# Mutating a minibinder against holo-[acyl-carrier-protein] synthase

The target is holo-[acyl-carrier-protein] synthase from Actinomycetes.

Target sequence: MTHPELTPYPRIPAPSQGDAAGPGVCVPALGVDLVHIPGVAEQLAHPGTAFLEVLSPVERRLMHQRTPARRAEFVAGRYAAKEAVVKAWEQALVGQPPVLGVEELRYAEISVEHDPWGRLIVRLAGCVAERFAASCPGCRLQVSLSHDGEYAVAHALLVRA

Starting binder sequence: GTGRAERLVELIVELMKAPRDSEEAKEAKREIAEFADGLSDEELKEVAERMDDSYYYALRIYFKNPEYQKPGMKKFLKFLDDAAKAKRQ

Co-folded model of the target and the binder:
Amino acid sequence: MTHPELTPYPRIPAPSQGDAAGPGVCVPALGVDLVHIPGVAEQLAHPGTAFLEVLSPVERRLMHQRTPARRAEFVAGRYAAKEAVVKAWEQALVGQPPVLGVEELRYAEISVEHDPWGRLIVRLAGCVAERFAASCPGCRLQVSLSHDGEYAVAHALLVRA
Amino acid sequence: GTGRAERLVELIVELMKAPRDSEEAKEAKREIAEFADGLSDEELKEVAERMDDSYYYALRIYFKNPEYQKPGMKKFLKFLDDAAKAKRQ
């Protein structure tokens, strides 16, 4: 037994639609993540660990160019960057259902690489690329990362291209 | 081999439905870490061998914070890694 005319819901202004790249996309969007470097080092010490499958083939080559003593911080940085990207993506889609299931999110498909002058760039592949393009049309990603002490930190920014 | 293994699977599935970084997700992670700490190695291995590889990567991400890395959870993550390696061979 409802009385819509007698108890209407108040109208709530929609999120700023003028800034969205598509239906309900909220940009700019931010993600941040911290990763404990010793925790990554522990995981990397497991012989043949599947953990390295979070790295794209390009990232795996970049890791191998580093001395063994520097690999954990490299992997921690890439791990933080990938999670920051996912968090920025989720923020851009606030109010919308998830666009990826757990089995569809392959972190290797979020590849943090370099331009010819050493600046960080994000390249997407596979299912992740397809779902990003569909959910955030006309958008791009930027990342920045740093290590200090026992932590790697990454920020991701999702913006209109 | 018990209903406890099934319960752990259920808790993980429910965690995956919660918004990332939500209070619901944080509470679910604490519950899973505590529950896993009460399971035997055999029960943890059973769950690890049943789960798709994508759950290993997701769980590594979801439980990376040291506050969730109780001894049972660490063992479970190791068994998941072992299972993922075995599938590649």

Nothing here was measured: every structure and every outcome is a computational prediction.

## 1. R20->M + K85->A

In the starting binder, loop residue R20 forms salt bridges with target E83 and E90, lies against V86 and hydrogen-bonds to Y107. Binder K85, on helix 6, hydrogen-bonds to the backbone of target P47 and touches G48 and T49.

The variant ranks lower, and the starting design remains the parent, the best design so far. The binder can no longer be placed reliably on the target. Neither replacement can make the old polar contacts, which may explain the loss, though their effects cannot be separated.

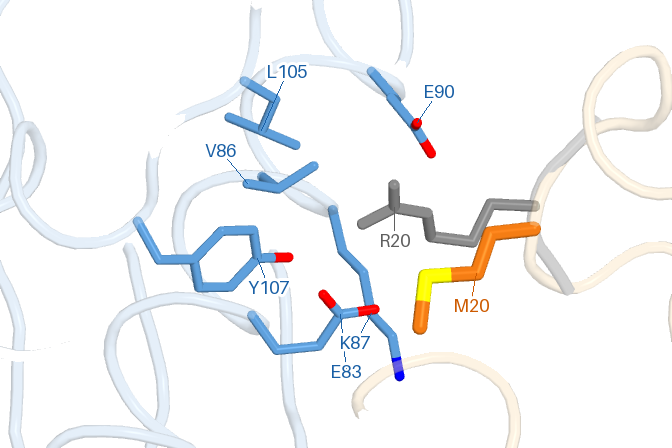
R20->M laid onto the parent's pose near target E83, V86, E90 and Y107, with the old side chain gray, the new one orange and target residues blue. Throughout, dashed lines are the polar contacts of just the one model drawn; the text goes by what most predictions agree on, which may be fewer bonds.

## 2. R60->M

Binder R60, on helix 5, rests against target Q43 and F51 without forming a salt bridge.

Predicted affinity increases, and this variant becomes the parent. Methionine keeps the same neighbors, while binder Y57 gains contact with target A50 and binder Y56 loses its hydrogen bond to target Q43. The site probably suits a flexible nonpolar chain better than one carrying an unpaired charge.

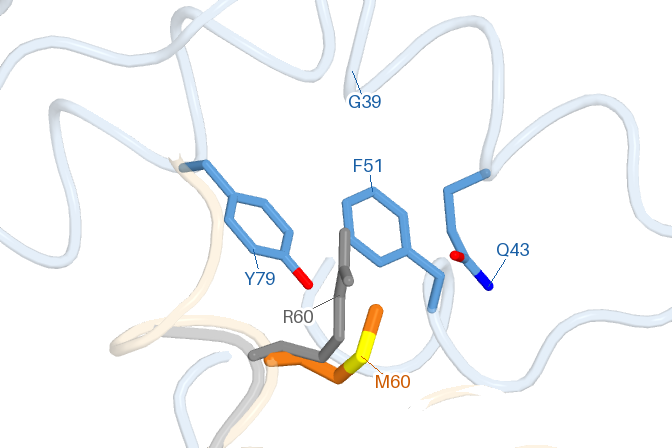
R60->M with target G39, Q43, F51 and Y79.

## 3. R20->Y

In this parent, binder R20 still pairs with target E83 and E90, hydrogen-bonds to Y107 and touches V86 and K87.

The predicted effect is negative, so the parent stays. The binder shifts, bringing Y20 against target R123 and A125, with a backbone hydrogen bond to L124. Binder D21 loses its salt bridge to target K87. Both variants lacking R20 disturb the pose, suggesting that its charge helps hold the binder at the acidic patch.

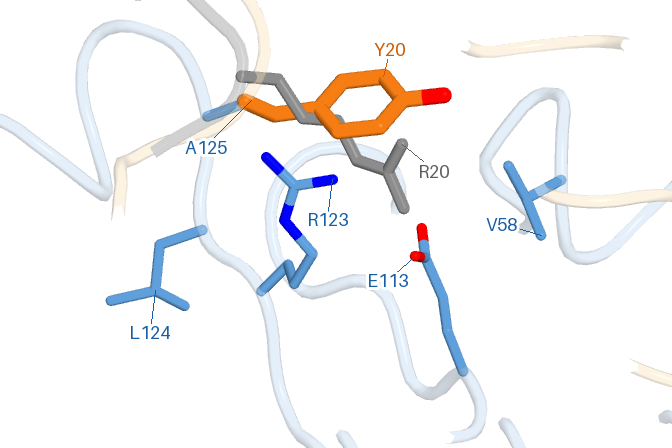
R20->Y, with the old binder laid onto the new pose, near target R123, L124 and A125.

## 4. Y57->Q + A58->E

On binder helix 4, Y57 lies against target A50 and E53 and hydrogen-bonds to the latter. Its neighbor A58 only grazes target V102 and Y107.

The modelled interface deteriorates, and the pair is dropped. Q57 touches only target V54, E58 makes marginal contact with V102, L105 and Y107, and binder R20 packs less closely with target E83. Either losing the ring or putting a charge beside nonpolar side chains could be responsible.

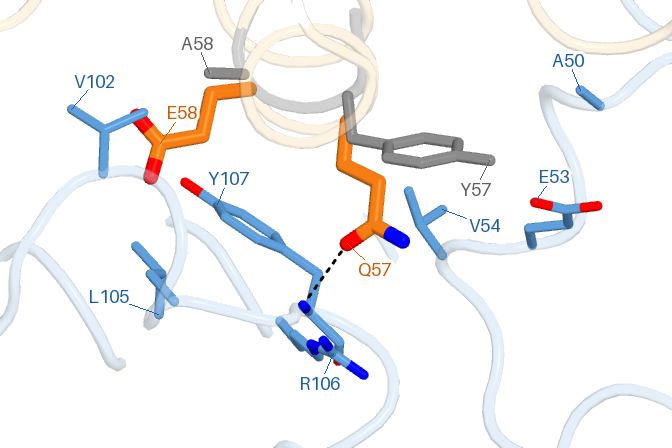
Y57->Q + A58->E with target A50, E53, V54, V102, L105 and Y107.

## 5. K78->F

Binder K78, on helix 6, touches only target H46.

This mutation is expected to help, and it is carried forward. Phenylalanine spreads across target E42, Q43 and H46, so the gain plausibly comes from a flat ring covering more surface. Binder Y56 recovers its hydrogen bond to target Q43, and binder Y57 reaches target Y107 and the A50 backbone, although binder R20 and R88 lose backbone hydrogen bonds.

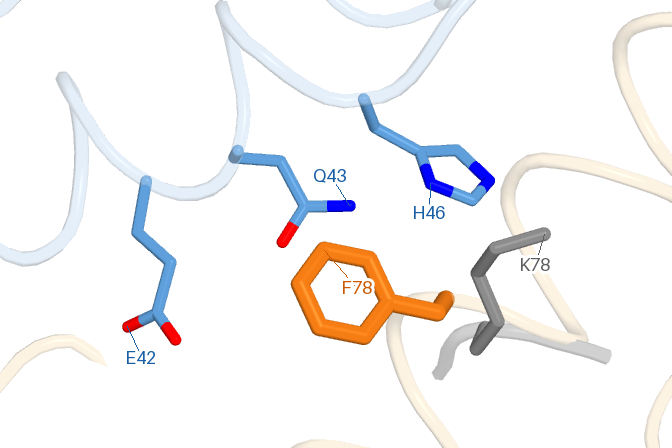
K78->F with target E42, Q43 and H46.

## 6. K17->F

Binder K17 sits on helix 1 and has no lasting contact with the target.

The variant ranks below the parent and is set aside. F17 makes no steady contact either, yet the binder adopts a different pose. The contacts do not explain why.

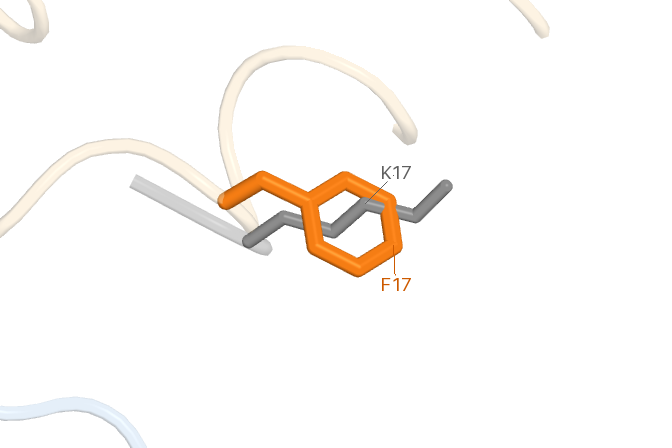
K17->F, with the old binder laid onto the new pose and no target residue close enough to draw.

## 7. I61->E + R88->W

Binder I61, on helix 5, nestles against target Y79, E83 and Y107. Binder R88, on helix 6, forms a salt bridge with target E53.

Predicted affinity decreases sharply, and neither mutation is kept. E61 loses Y107 and brings a negative charge close to target D33 and E83. W88 still touches E53 but cannot pair with its charge. New repulsion and a lost salt bridge probably both count, in unknown proportions.

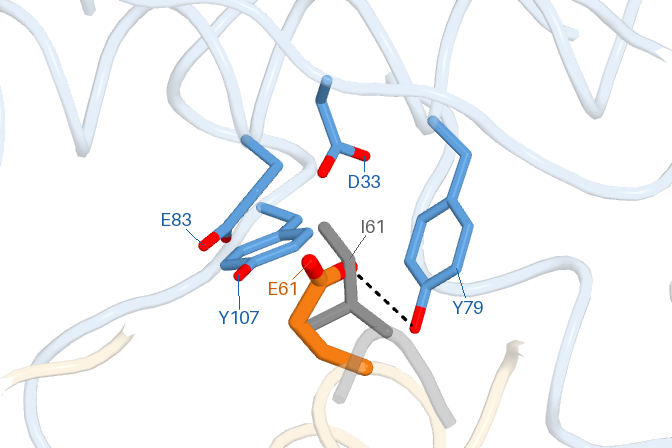
I61->E with target D33, Y79, E83 and Y107.

## 8. K17->R + Y56->F

Binder K17 has no steady target partner. Binder Y56, on helix 4, hydrogen-bonds to target Q43 and lies against A50 and F51.

The modelled interface improves, making this the new parent. R17 stays out of contact, F56 packs against Q43, A50 and F51, and binder M16 gains contact with target V102. The tyrosine hydroxyl appears dispensable at this largely nonpolar spot, but the gain cannot be assigned to either mutation alone.

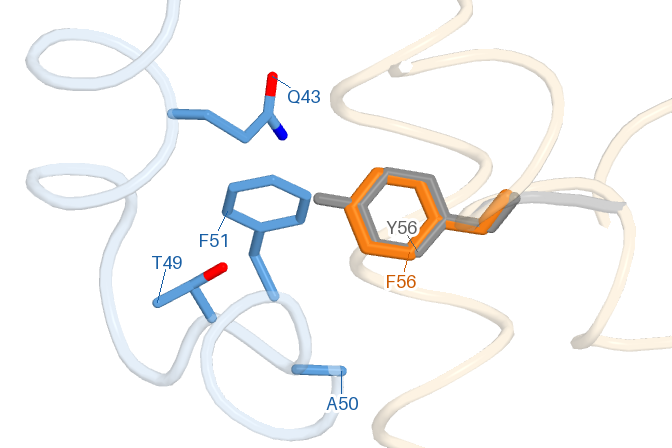
Y56->F with target Q43, T49, A50 and F51.

## 9. S54->A + M60->R

Binder S54, on helix 4, touches target E103, while binder M60 now lies against target Q43, F51 and Y79.

The predicted effect is strongly negative, and the parent is unchanged. A54 keeps E103 and adds target V102, but the restored R60 retains only F51. Given the single mutation in variant 2, arginine is the likelier cause, although the alanine may contribute.

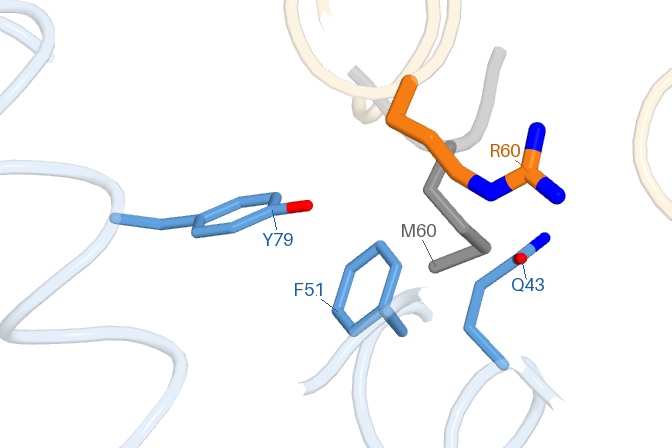
M60->R with target Q43, F51 and Y79.

## 10. F78->N

The ring of binder F78 covers target E42, Q43 and H46.

Replacing it is expected to hurt, so phenylalanine stays. N78 hydrogen-bonds to Q43 and still touches H46, but loses E42, and binder D52 comes away from target E103. A small amide's hydrogen bond apparently does not make up for the ring's broader packing.

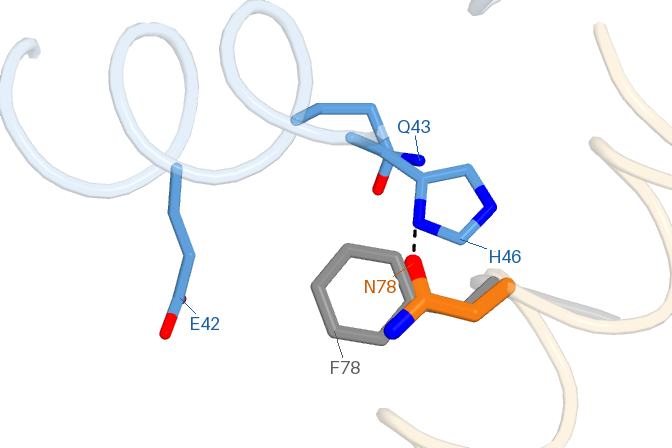
F78->N with target E42, Q43 and H46.

## 11. K29->F + K70->L

Binder K29 is on helix 2 and K70 is in a loop. Neither has a steady contact with the target.

The variant ranks higher and takes over as parent. The new side chains also stay off the target, but the interface rearranges. Binder F63 gains a backbone-to-backbone hydrogen bond with target H36 and contact with G39, while binder M60 leaves target Q43 and F51 and meets E83. The mutations may alter how the binder's own helices settle, an indirect effect that the contacts cannot establish.

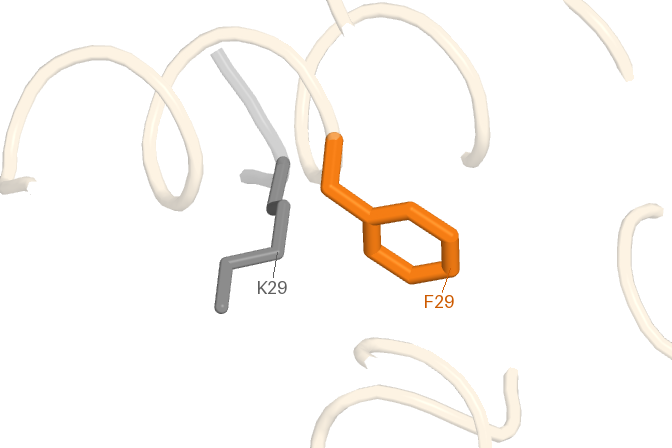
K29->F, with no target residue close enough to draw.

## 12. L15->K + I32->L

Binder L15, on helix 1, and I32, on helix 2, both lie away from the interface.

Predicted affinity decreases, and the pair is discarded. Neither replacement reaches the target. Binder K64 packs closer to target D33, while binder F78 loses a backbone hydrogen bond to target H46. These small shifts offer no clear explanation.

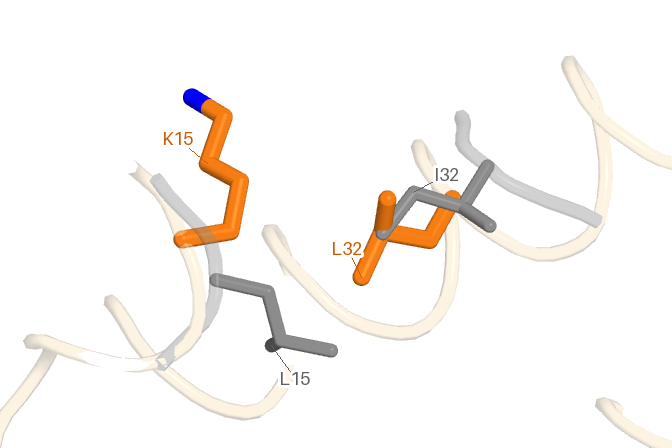
L15->K + I32->L, with no target residue close enough to draw.

## 13. L15->K + L39->H

Binder L15 now changes together with loop residue L39, which also lacks a steady target contact.

The modelled interface deteriorates, leaving the parent in place. Both positions remain out of contact. Binder Y55 and Y57 gain interactions with target E103 and F51 respectively, but binder F63 loses target Y79. Lysine at 15 might disturb the binder's own packing in both this variant and the previous one, though it is never tested alone.

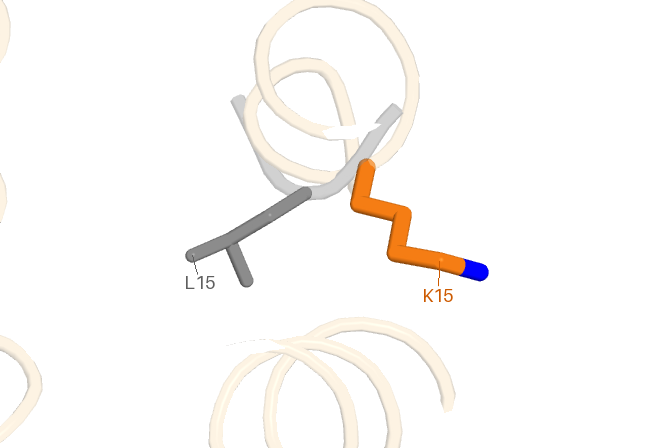
L15->K, with no target residue close enough to draw.

## 14. L11->I + M73->L

Binder L11, on helix 1, and M73, on helix 6, make no persistent contact with the target.

Conservative as the mutations are, the variant ranks far lower and is not kept. The new residues stay off the interface. Binder M60 returns to target Q43 and F51, both it and binder R20 lose packing with target E83, and binder F63 loses target F51. Altered internal packing could be the cause, but the contacts do not account for so large a drop.

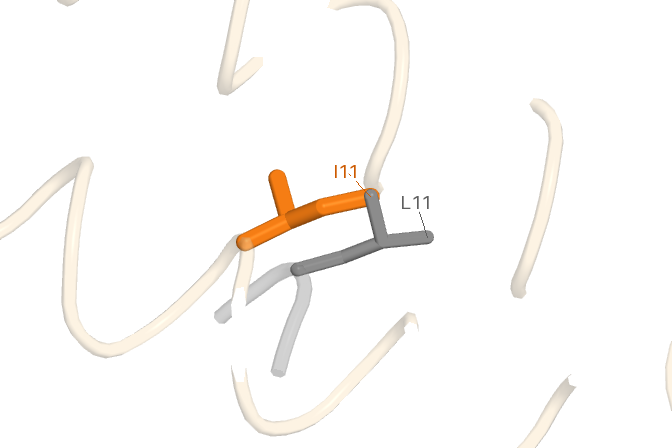
L11->I, with no target residue close enough to draw.

## 15. D53->R + F78->H

Binder D53, on helix 4, has no steady partner on the target. Binder F78 lies against target Q43 and H46, with a backbone hydrogen bond to H46.

The predicted effect is large and negative, so the parent stands. R53 forms a new salt bridge with target E53, but H78 keeps only its packing with H46. A smaller, more polar side chain at 78 would fit the loss seen with asparagine, although R53 may share the responsibility.

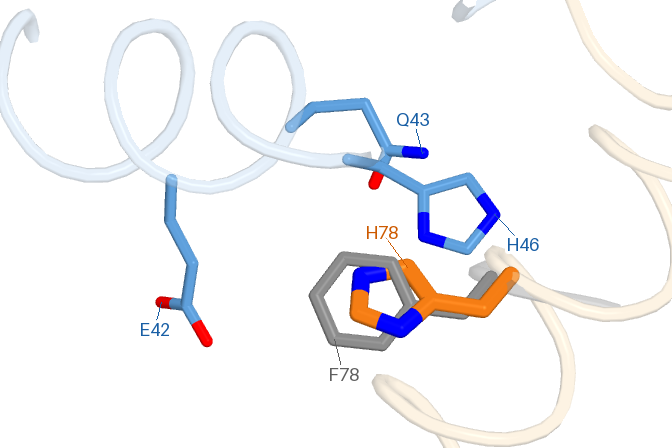
F78->H with target E42, Q43 and H46.

## What this target wants from a binder

The best design is variant 11, which carries K17->R + K29->F + Y56->F + R60->M + K70->L + K78->F. It ranks far above the start, and its interface is predicted with confidence.

Final binder sequence: GTGRAERLVELIVELMRAPRDSEEAKEAFREIAEFADGLSDEELKEVAERMDDSYFYALMIYFKNPEYQLPGMKKFLFFLDDAAKAKRQ

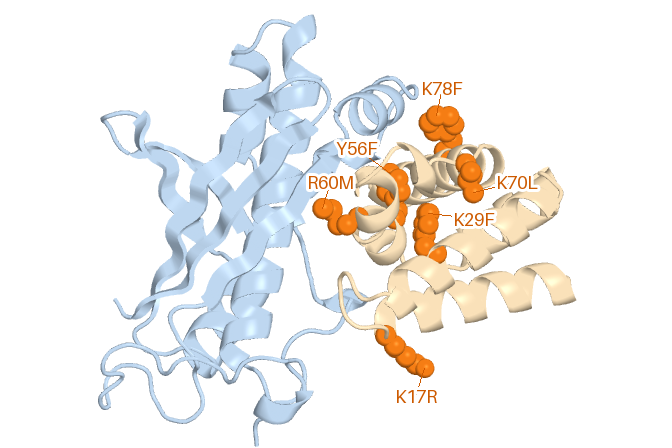
The final complex, with the target pale blue, the binder pale orange and side chains that differ from the start as orange spheres.

The predictions favor nonpolar and aromatic side chains across the middle of the interface. Binder F56 covers target Q43, A50 and F51, and binder Y57 spans target E53, V54 and Y107. Binder M60, preferred over arginine, meets target Y79 and E83. Binder F78, preferred over lysine and asparagine, lies on target Q43 and H46. Binder F63, never mutated, sits among target G39, V40, Q43, F51 and Y79.

Around these, the modelled interface relies on complementary charges: binder R20 with target E83, D21 with target K87, K64 with target D33, K74 with target E42 and R88 with target E53. Only R20 is tested alone, and the predictions favor keeping it. Binder D81, D82 and K85 add hydrogen bonds along the target's H46 to T49 loop.

The predictions argue against arginine at binder position 60, small polar residues at 78 and, less certainly, an acid at 61 near target D33 and E83. A new hydrogen bond or salt bridge does not guarantee a higher rank. Positions off the interface also need care, since mutations there move predicted affinity in both directions.